Interviewer: The target is FAD assembly factor SdhE from Ectothiorhodospiraceae: MDTAAVRKRLRWRCRRGTKELDLLLERFLEDRFAQLDSHDQAAFERLLGLEDHFLQDWLIAGQSPTDGELHRIVELIRTTEFSPPR

The starting binder is a nanobody, numbered sequentially along its chain: DVQLVESGGGVVQPGGSLRLSCVASGYPVKDLISGWYRQAPGKEREKVAHITLDGRTYYADSAKGRFTISRDESKNTVYLQMNSLRPEDTAAYYCRAFDIPLFRQYWGQGTLVTVSS

A model of the two together, with the target as the first chain:
């Protein structure tokens, strides 16, 4: 996948208008998206298409999606990007 | 570092109200995402409500219309106003604070709410 053009388009979609979601999503896009396989990349794009209350519940409030592909991408965002001092 | 102390729990009759308080120390609550969670015996902990950095609120379906989360920055306190309480609201209620830049969460020790029929 062409990373520069895709990242620019997705960066616009990462801007949800709350500091916490913007930070999490933009950092994940910049740091991890290009290394994901195609299934996880599609799951990330699908996640960005959902309403903010789902993203708040899953990324901020510690809840989990029931959909397996969404669950996986949510876990990747929560555990990889935002616990860097391991 | 950050310490959270809950209070306001107790025993109430169905239909009653309680206000839970969570006093934070060691960090300004305005810079933390705060939430209330509950755990009934034998069940997993579940979100009740959370409040974002810019003050937007989000509720679990079970809490919508009955519970209100709020934040008082001058008292460094987060509240949960619980109205129209039902026996299924019986649980230990926990305050959570979440620091997004460090991806670090903090929990209180909990306050017990019992709604007896």
């Amino acid at each position: 996948m062409d990373t520069a053009a895709v990242r620019k388009r997705l960066r616009w979609r990462c801007r949800r208008g709350t500091k916490e979601l913007d930070l999490l999503l933009e950092r994940f896009l910049e740091d991890r998206f290009a290394q994901l396989d195609s299934h996880d990349q599609a799951a990330f794009e699908r996640l960005l298409g959902l309403e903010d209350h789902f993203l708040q519940d899953w990324l901020i409030a510690g809840q989990s999606p029931t959909d397996g592909e969404l669950h996986r991408i949510v876990e990747l965002i929560r555990t990889t990007e935002f616990s860097p001092p391991r | 570092d950050v310490q959270l102390v809950e209070s306001g729990g107790g025993v109430v009759q169905p239909g009653g109200s309680l206000r839970l308080s969570c006093v934070a120390s060691g960090y300004p609550v305005k810079d933390l995402i705060s939430g209330w969670y509950r755990q009934a015996p034998g069940k997993e902990r579940e979100k009740v409500a959370h409040i974002t950095l810019d003050g937007r609120t989000y509720y679990a379906d079970s809490a919508k219309g009955r519970f209100t989360i709020s934040r008082d920055e001058s008292k460094n306190t987060v509240y949960l106003q619980m109205n129209s309480l039902r026996p299924e609201d019986t649980a230990a209620y926990y305050c959570r604070a979440f620091d997004i830049p460090l991806f670090r969460q903090y929990w209180g020790q909990g306050t017990l709410v019992t709604v007896s029929s």

Designer: Every structure and binding outcome here is predicted, and none is measured.

Interviewer: True or false: with D to S at position 54 and F to Q at position 103, the nanobody binds about as well as before?

Designer: True, as predicted, so the start remains the reference, our best design so far. The binder loses D54's faint contact with target G17 and T18. Its F103 rests against target L24, R78 and F82, while Q103 only grazes L24 and R78, suggesting the ring is dispensable.

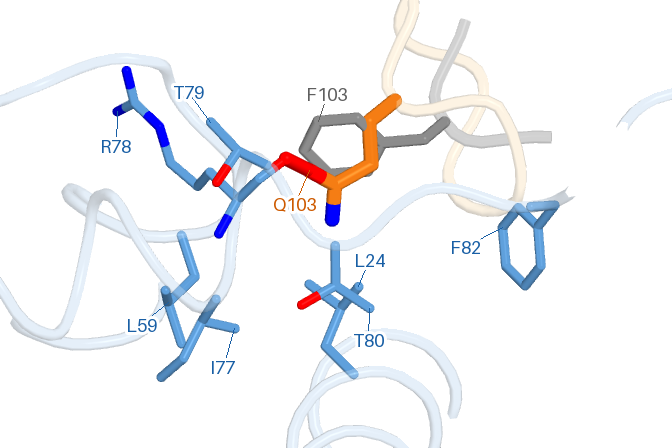
F to Q at position 103, with the old side chain gray, the new one orange, and target residues including L24, R78 and F82 blue. The close-ups each come from a single predicted structure, whose polar contacts are dashed; the text counts only contacts that most of the models share.

Interviewer: Is binding impaired by T to K at position 52 with R to I at position 96?

Designer: Yes, severely, in the prediction. In the reference, binder T52 meets target E20, and binder R96 hydrogen-bonds to the backbone of target I60. The variant cannot be placed reliably, and either edit could be responsible.

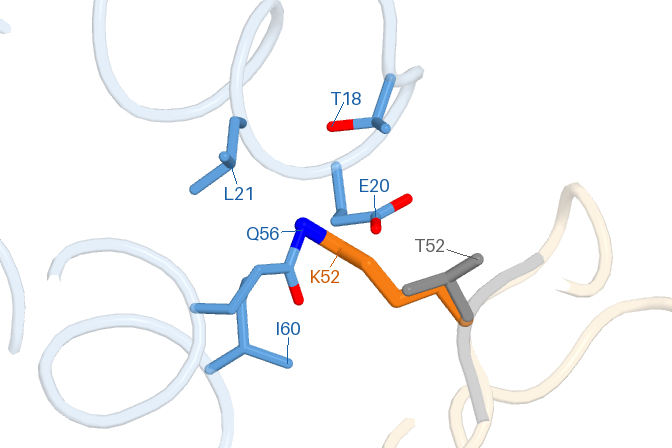
T to K at position 52, overlaid on the reference pose near target T18, E20 and Q56.

Interviewer: Rank R to L at position 96 against the reference.

Designer: The reference is predicted to bind far more strongly. Leucine's side chain cannot donate a hydrogen bond to the backbone of target I60, and no dependable pose emerges. That bond is probably an anchor.

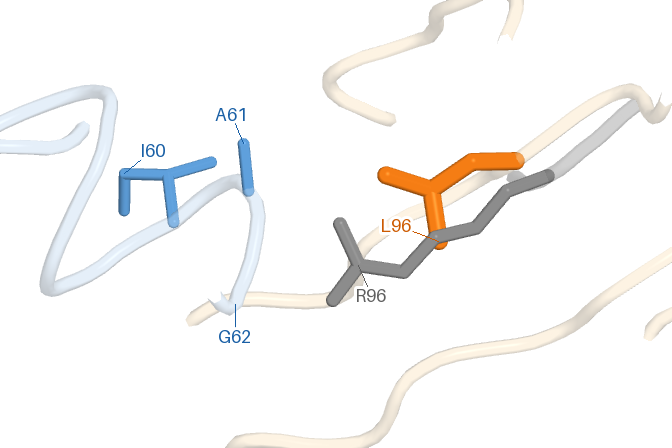
R to L at position 96, beside target I60, A61 and G62.

Interviewer: How do I to V at position 33 and D to S at position 54 alter the interaction?

Designer: They leave its computed strength about the same, so neither is kept. Binder V33 retains target I60 but loses E20, binder S54 makes no lasting contact, and binder I100 gains target L24. These small shifts may cancel.

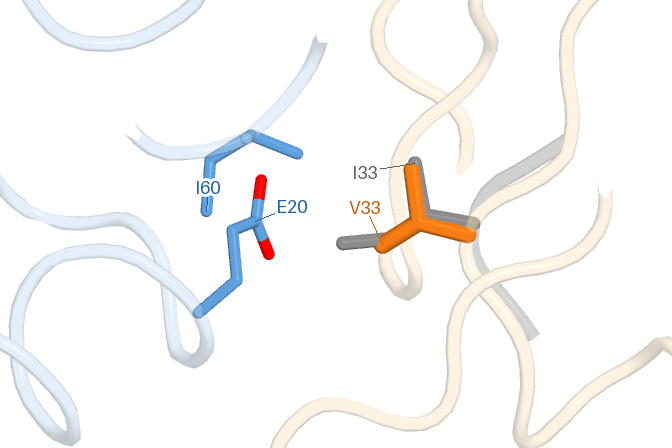
I to V at position 33, beside target E20 and I60.

Interviewer: Would binding be better or worse after R to P at position 56 and Y to S at position 58?

Designer: Far worse, by prediction, with no trustworthy pose. In CDR2, binder R56 hydrogen-bonds to target G17's backbone, and binder Y58 lies against target H53 and Q56. Proline lacks the donor and serine the ring, so either loss could matter.

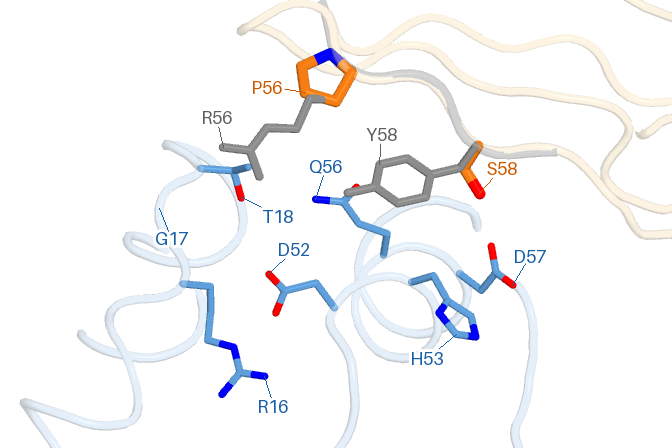
R to P at position 56 and Y to S at position 58, overlaid on the reference pose near target G17, T18, H53 and Q56.

Interviewer: Does F to E at position 103 make a tighter or looser binder?

Designer: A much looser one is predicted, with uncertain placement. Similarly sized glutamine is tolerated in the earlier pair, so negative charge beside target L24 and F82 may be the problem, despite the target's positive R78 nearby.

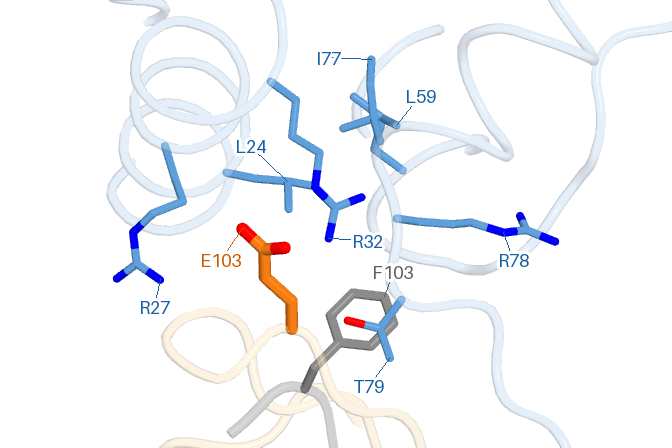
F to E at position 103, near target L24, R27 and R78.

Interviewer: True or false: L to E at position 53 with L to T at position 102 matches the reference?

Designer: False; predicted binding is worse. Binder L53 only brushes target K19 and E20, binder L102 has no persistent contact, and the variant's pose is unresolved. The contacts don't explain this loss.

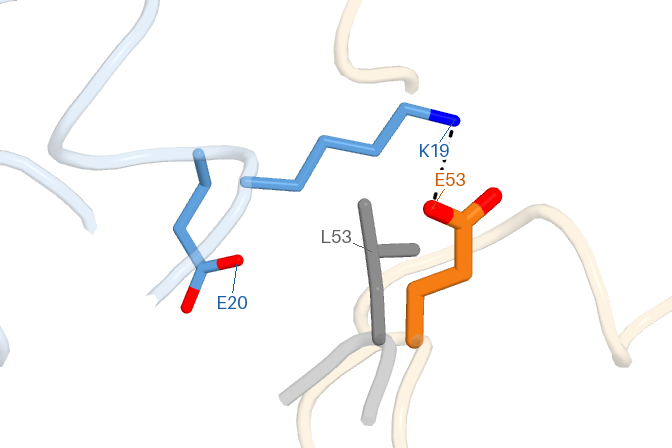
L to E at position 53, near target K19 and E20.

Interviewer: Is binding impaired by P to E at position 101?

Designer: Not at all; predicted binding improves, and this becomes the reference. Binder P101 has no stable contact, whereas E101 lightly touches target K19 and L23, and binder L53 now settles against K19. Attraction to that lysine or a freer CDR3 backbone might help.

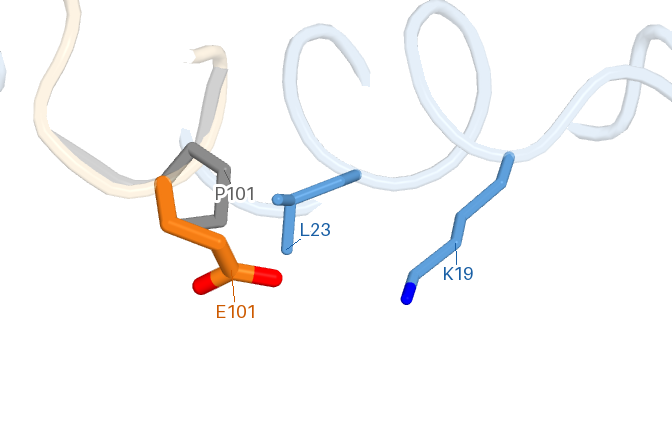
P to E at position 101, near target K19 and L23.

Interviewer: Which binds more strongly, the reference or a variant with I to F at position 33 and T to V at position 52?

Designer: The reference, as modelled. Binder F33 adds target A61, V52 keeps target E20, and backbone hydrogen bonds form with target E20 and R27. However, binder H50 stops packing against target Q56 and A61, and binder R56 leaves target T18. The bulky ring may displace its neighbours, though it isn't tested alone.

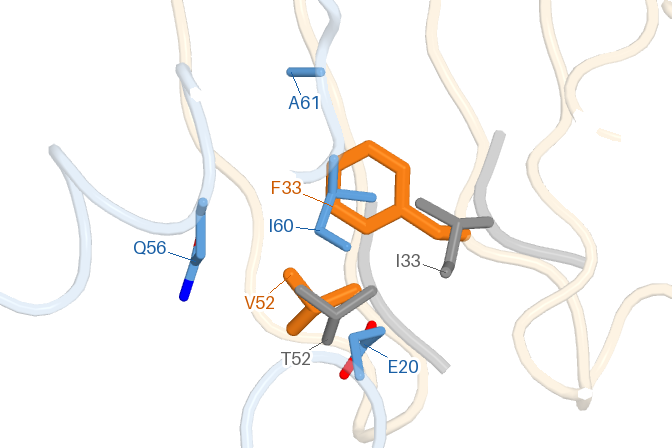
I to F at position 33 and T to V at position 52, near target E20, Q56, I60 and A61.

Interviewer: How do D to I at position 54 and R to Y at position 56 alter the interaction?

Designer: It is predicted to weaken. Both new side chains lean on target T18, but binder R56's hydrogen bond to target G17 disappears. Packing may be a poor substitute for it.

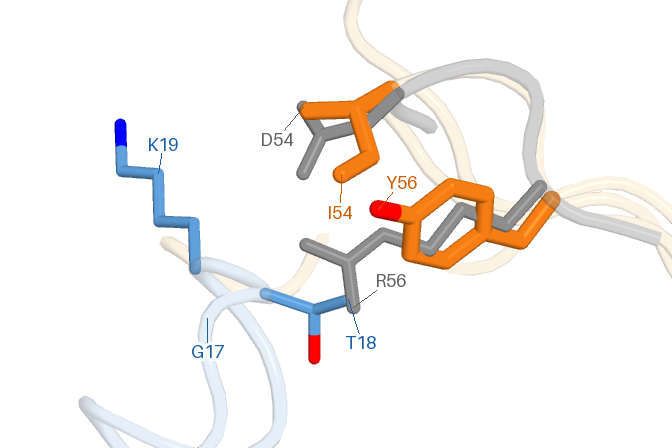
D to I at position 54 and R to Y at position 56, near target G17, T18 and K19.

Interviewer: Would binding be better or worse after T to A at position 57 and F to L at position 103?

Designer: Better, by prediction, and both edits join the reference. Binder L103 meets target R27 in place of R78 and F82, while binder R56 loses target T18. Binder position 57 has no consistent contact either way. Leucine may fit better, but an indirect effect of alanine remains possible.

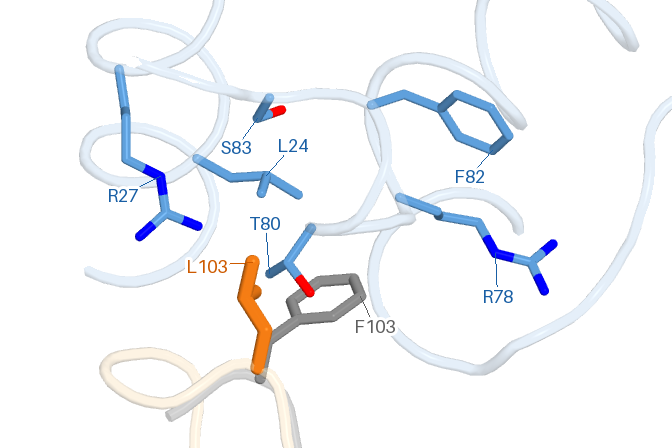
F to L at position 103, near target L24, R27, R78 and F82.

Interviewer: Is a variant with I to R at position 33 and R to L at position 96 tighter or looser?

Designer: Far looser in the prediction, without a reliable pose. Binder I33 normally sits against target E20 and I60, where arginine may be too bulky. But L96 is already damaging alone, so this says little about R33.

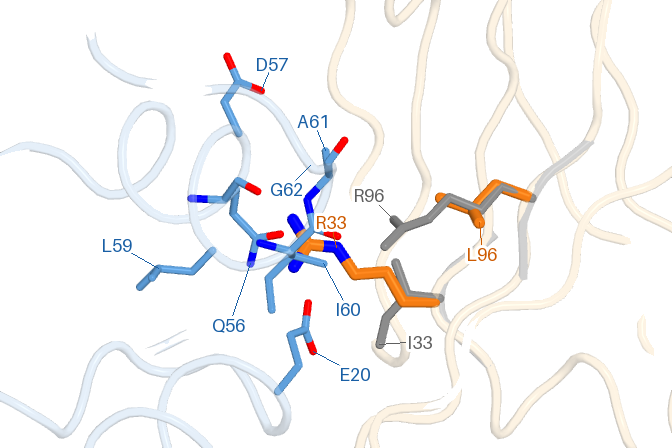
I to R at position 33 and R to L at position 96, overlaid on the reference pose near target E20, I60 and A61.

Interviewer: True or false: I to N at position 33 with Y to T at position 58 leaves binding about equal?

Designer: False; it is expected to be far worse, and the pose is uncertain. Asparagine puts a polar group by hydrophobic target I60, and threonine removes the ring lying against target H53 and Q56. Either could hurt.

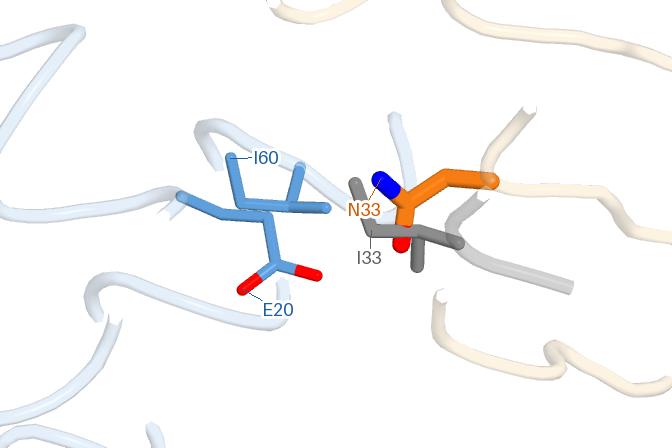
I to N at position 33, beside target E20 and I60.

Interviewer: Is binding impaired by I to V at position 33 with T to L at position 52?

Designer: No, predicted binding is enhanced, making this the reference. Binder V33 keeps target E20 and I60, while L52 reaches beyond target E20 to T18 and Q56. Binder L53 gains a backbone hydrogen bond to E20 and binder L103 gains target F82, though binder Y58 loses target H53. Leucine's reach plausibly helps, but it isn't isolated here.

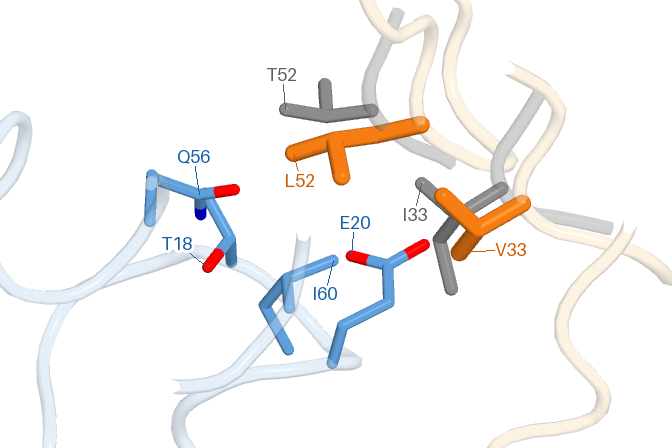
I to V at position 33 and T to L at position 52, near target T18, E20, Q56 and I60.

Interviewer: Rank Y to H at position 58 against the reference.

Designer: The reference is computed to be far stronger. Yet binder H58 still contacts target Q56 and adds a hydrogen bond to it, while binder L53 gains target K19. The contacts leave the drop unexplained.

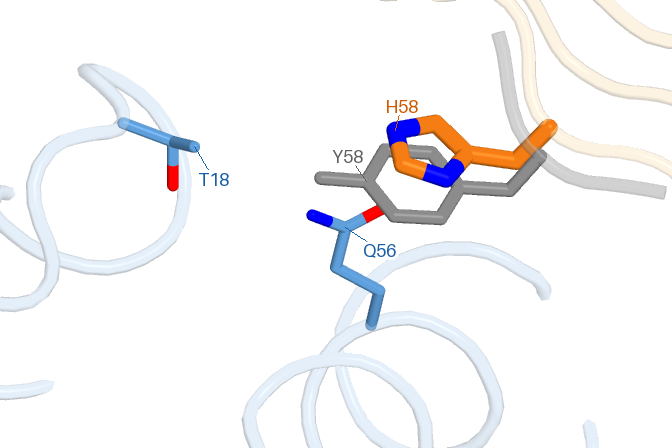
Y to H at position 58, near target T18 and Q56.

Interviewer: How does L to Q at position 52 alter the interaction?

Designer: It is greatly diminished in the prediction. Binder Q52 keeps target E20 and hydrogen-bonds to target Q56, but no longer packs against T18 or Q56. Binder R56 also loses its bond to target G17. This spot seems to favor nonpolar bulk, perhaps because even polar target residues expose carbon surfaces.

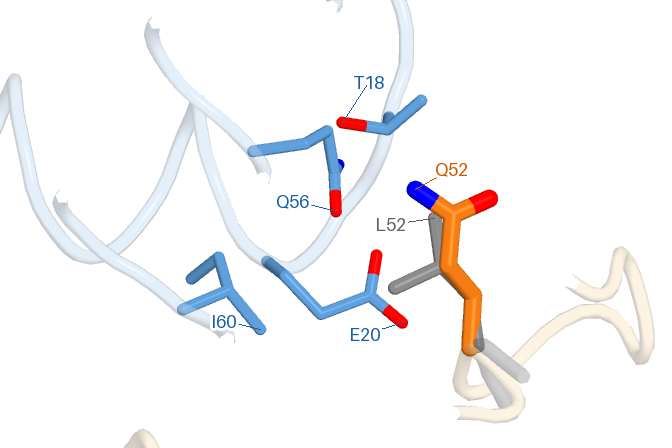
L to Q at position 52, near target T18, E20, Q56 and I60.

Interviewer: Which design is best overall?

Designer: The one carrying V33, L52, A57, E101 and L103, which has a confidently modelled interface and is predicted to bind far better than the start: DVQLVESGGGVVQPGGSLRLSCVASGYPVKDLVSGWYRQAPGKEREKVAHILLDGRAYYADSAKGRFTISRDESKNTVYLQMNSLRPEDTAAYYCRAFDIELLRQYWGQGTLVTVSS

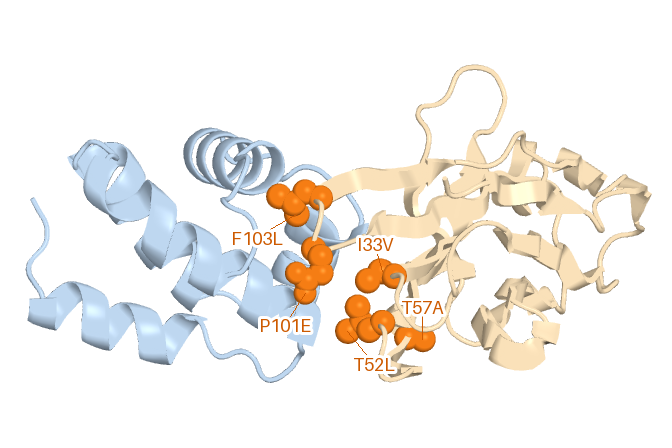
The final complex, with the target pale blue, the binder pale orange and the changed side chains as orange spheres.

Interviewer: What does this target want from a binder?

Designer: The predictions favor hydrogen bonds from binder R96, R56 and Y37 to the target backbone at I60, G17 and A61, respectively. Binder K47 pairs with target D57, H50 bonds to target Q56, F98 covers target I60, and I100 meets target E20, L23 and L24, though these, like Y37, are never varied.

On the binder, they also favor a modest aliphatic side chain at 33, leucine at 52 and tyrosine at 58. Glutamate suits 101, which ends up making a backbone hydrogen bond with target R27, and leucine at 103, against target F82, is favored together with alanine at 57. They argue against replacing R96 or, less certainly, R56, and against negative charge at 103. At 52 and 58, a new hydrogen bond to target Q56 does not make up for losing leucine or tyrosine.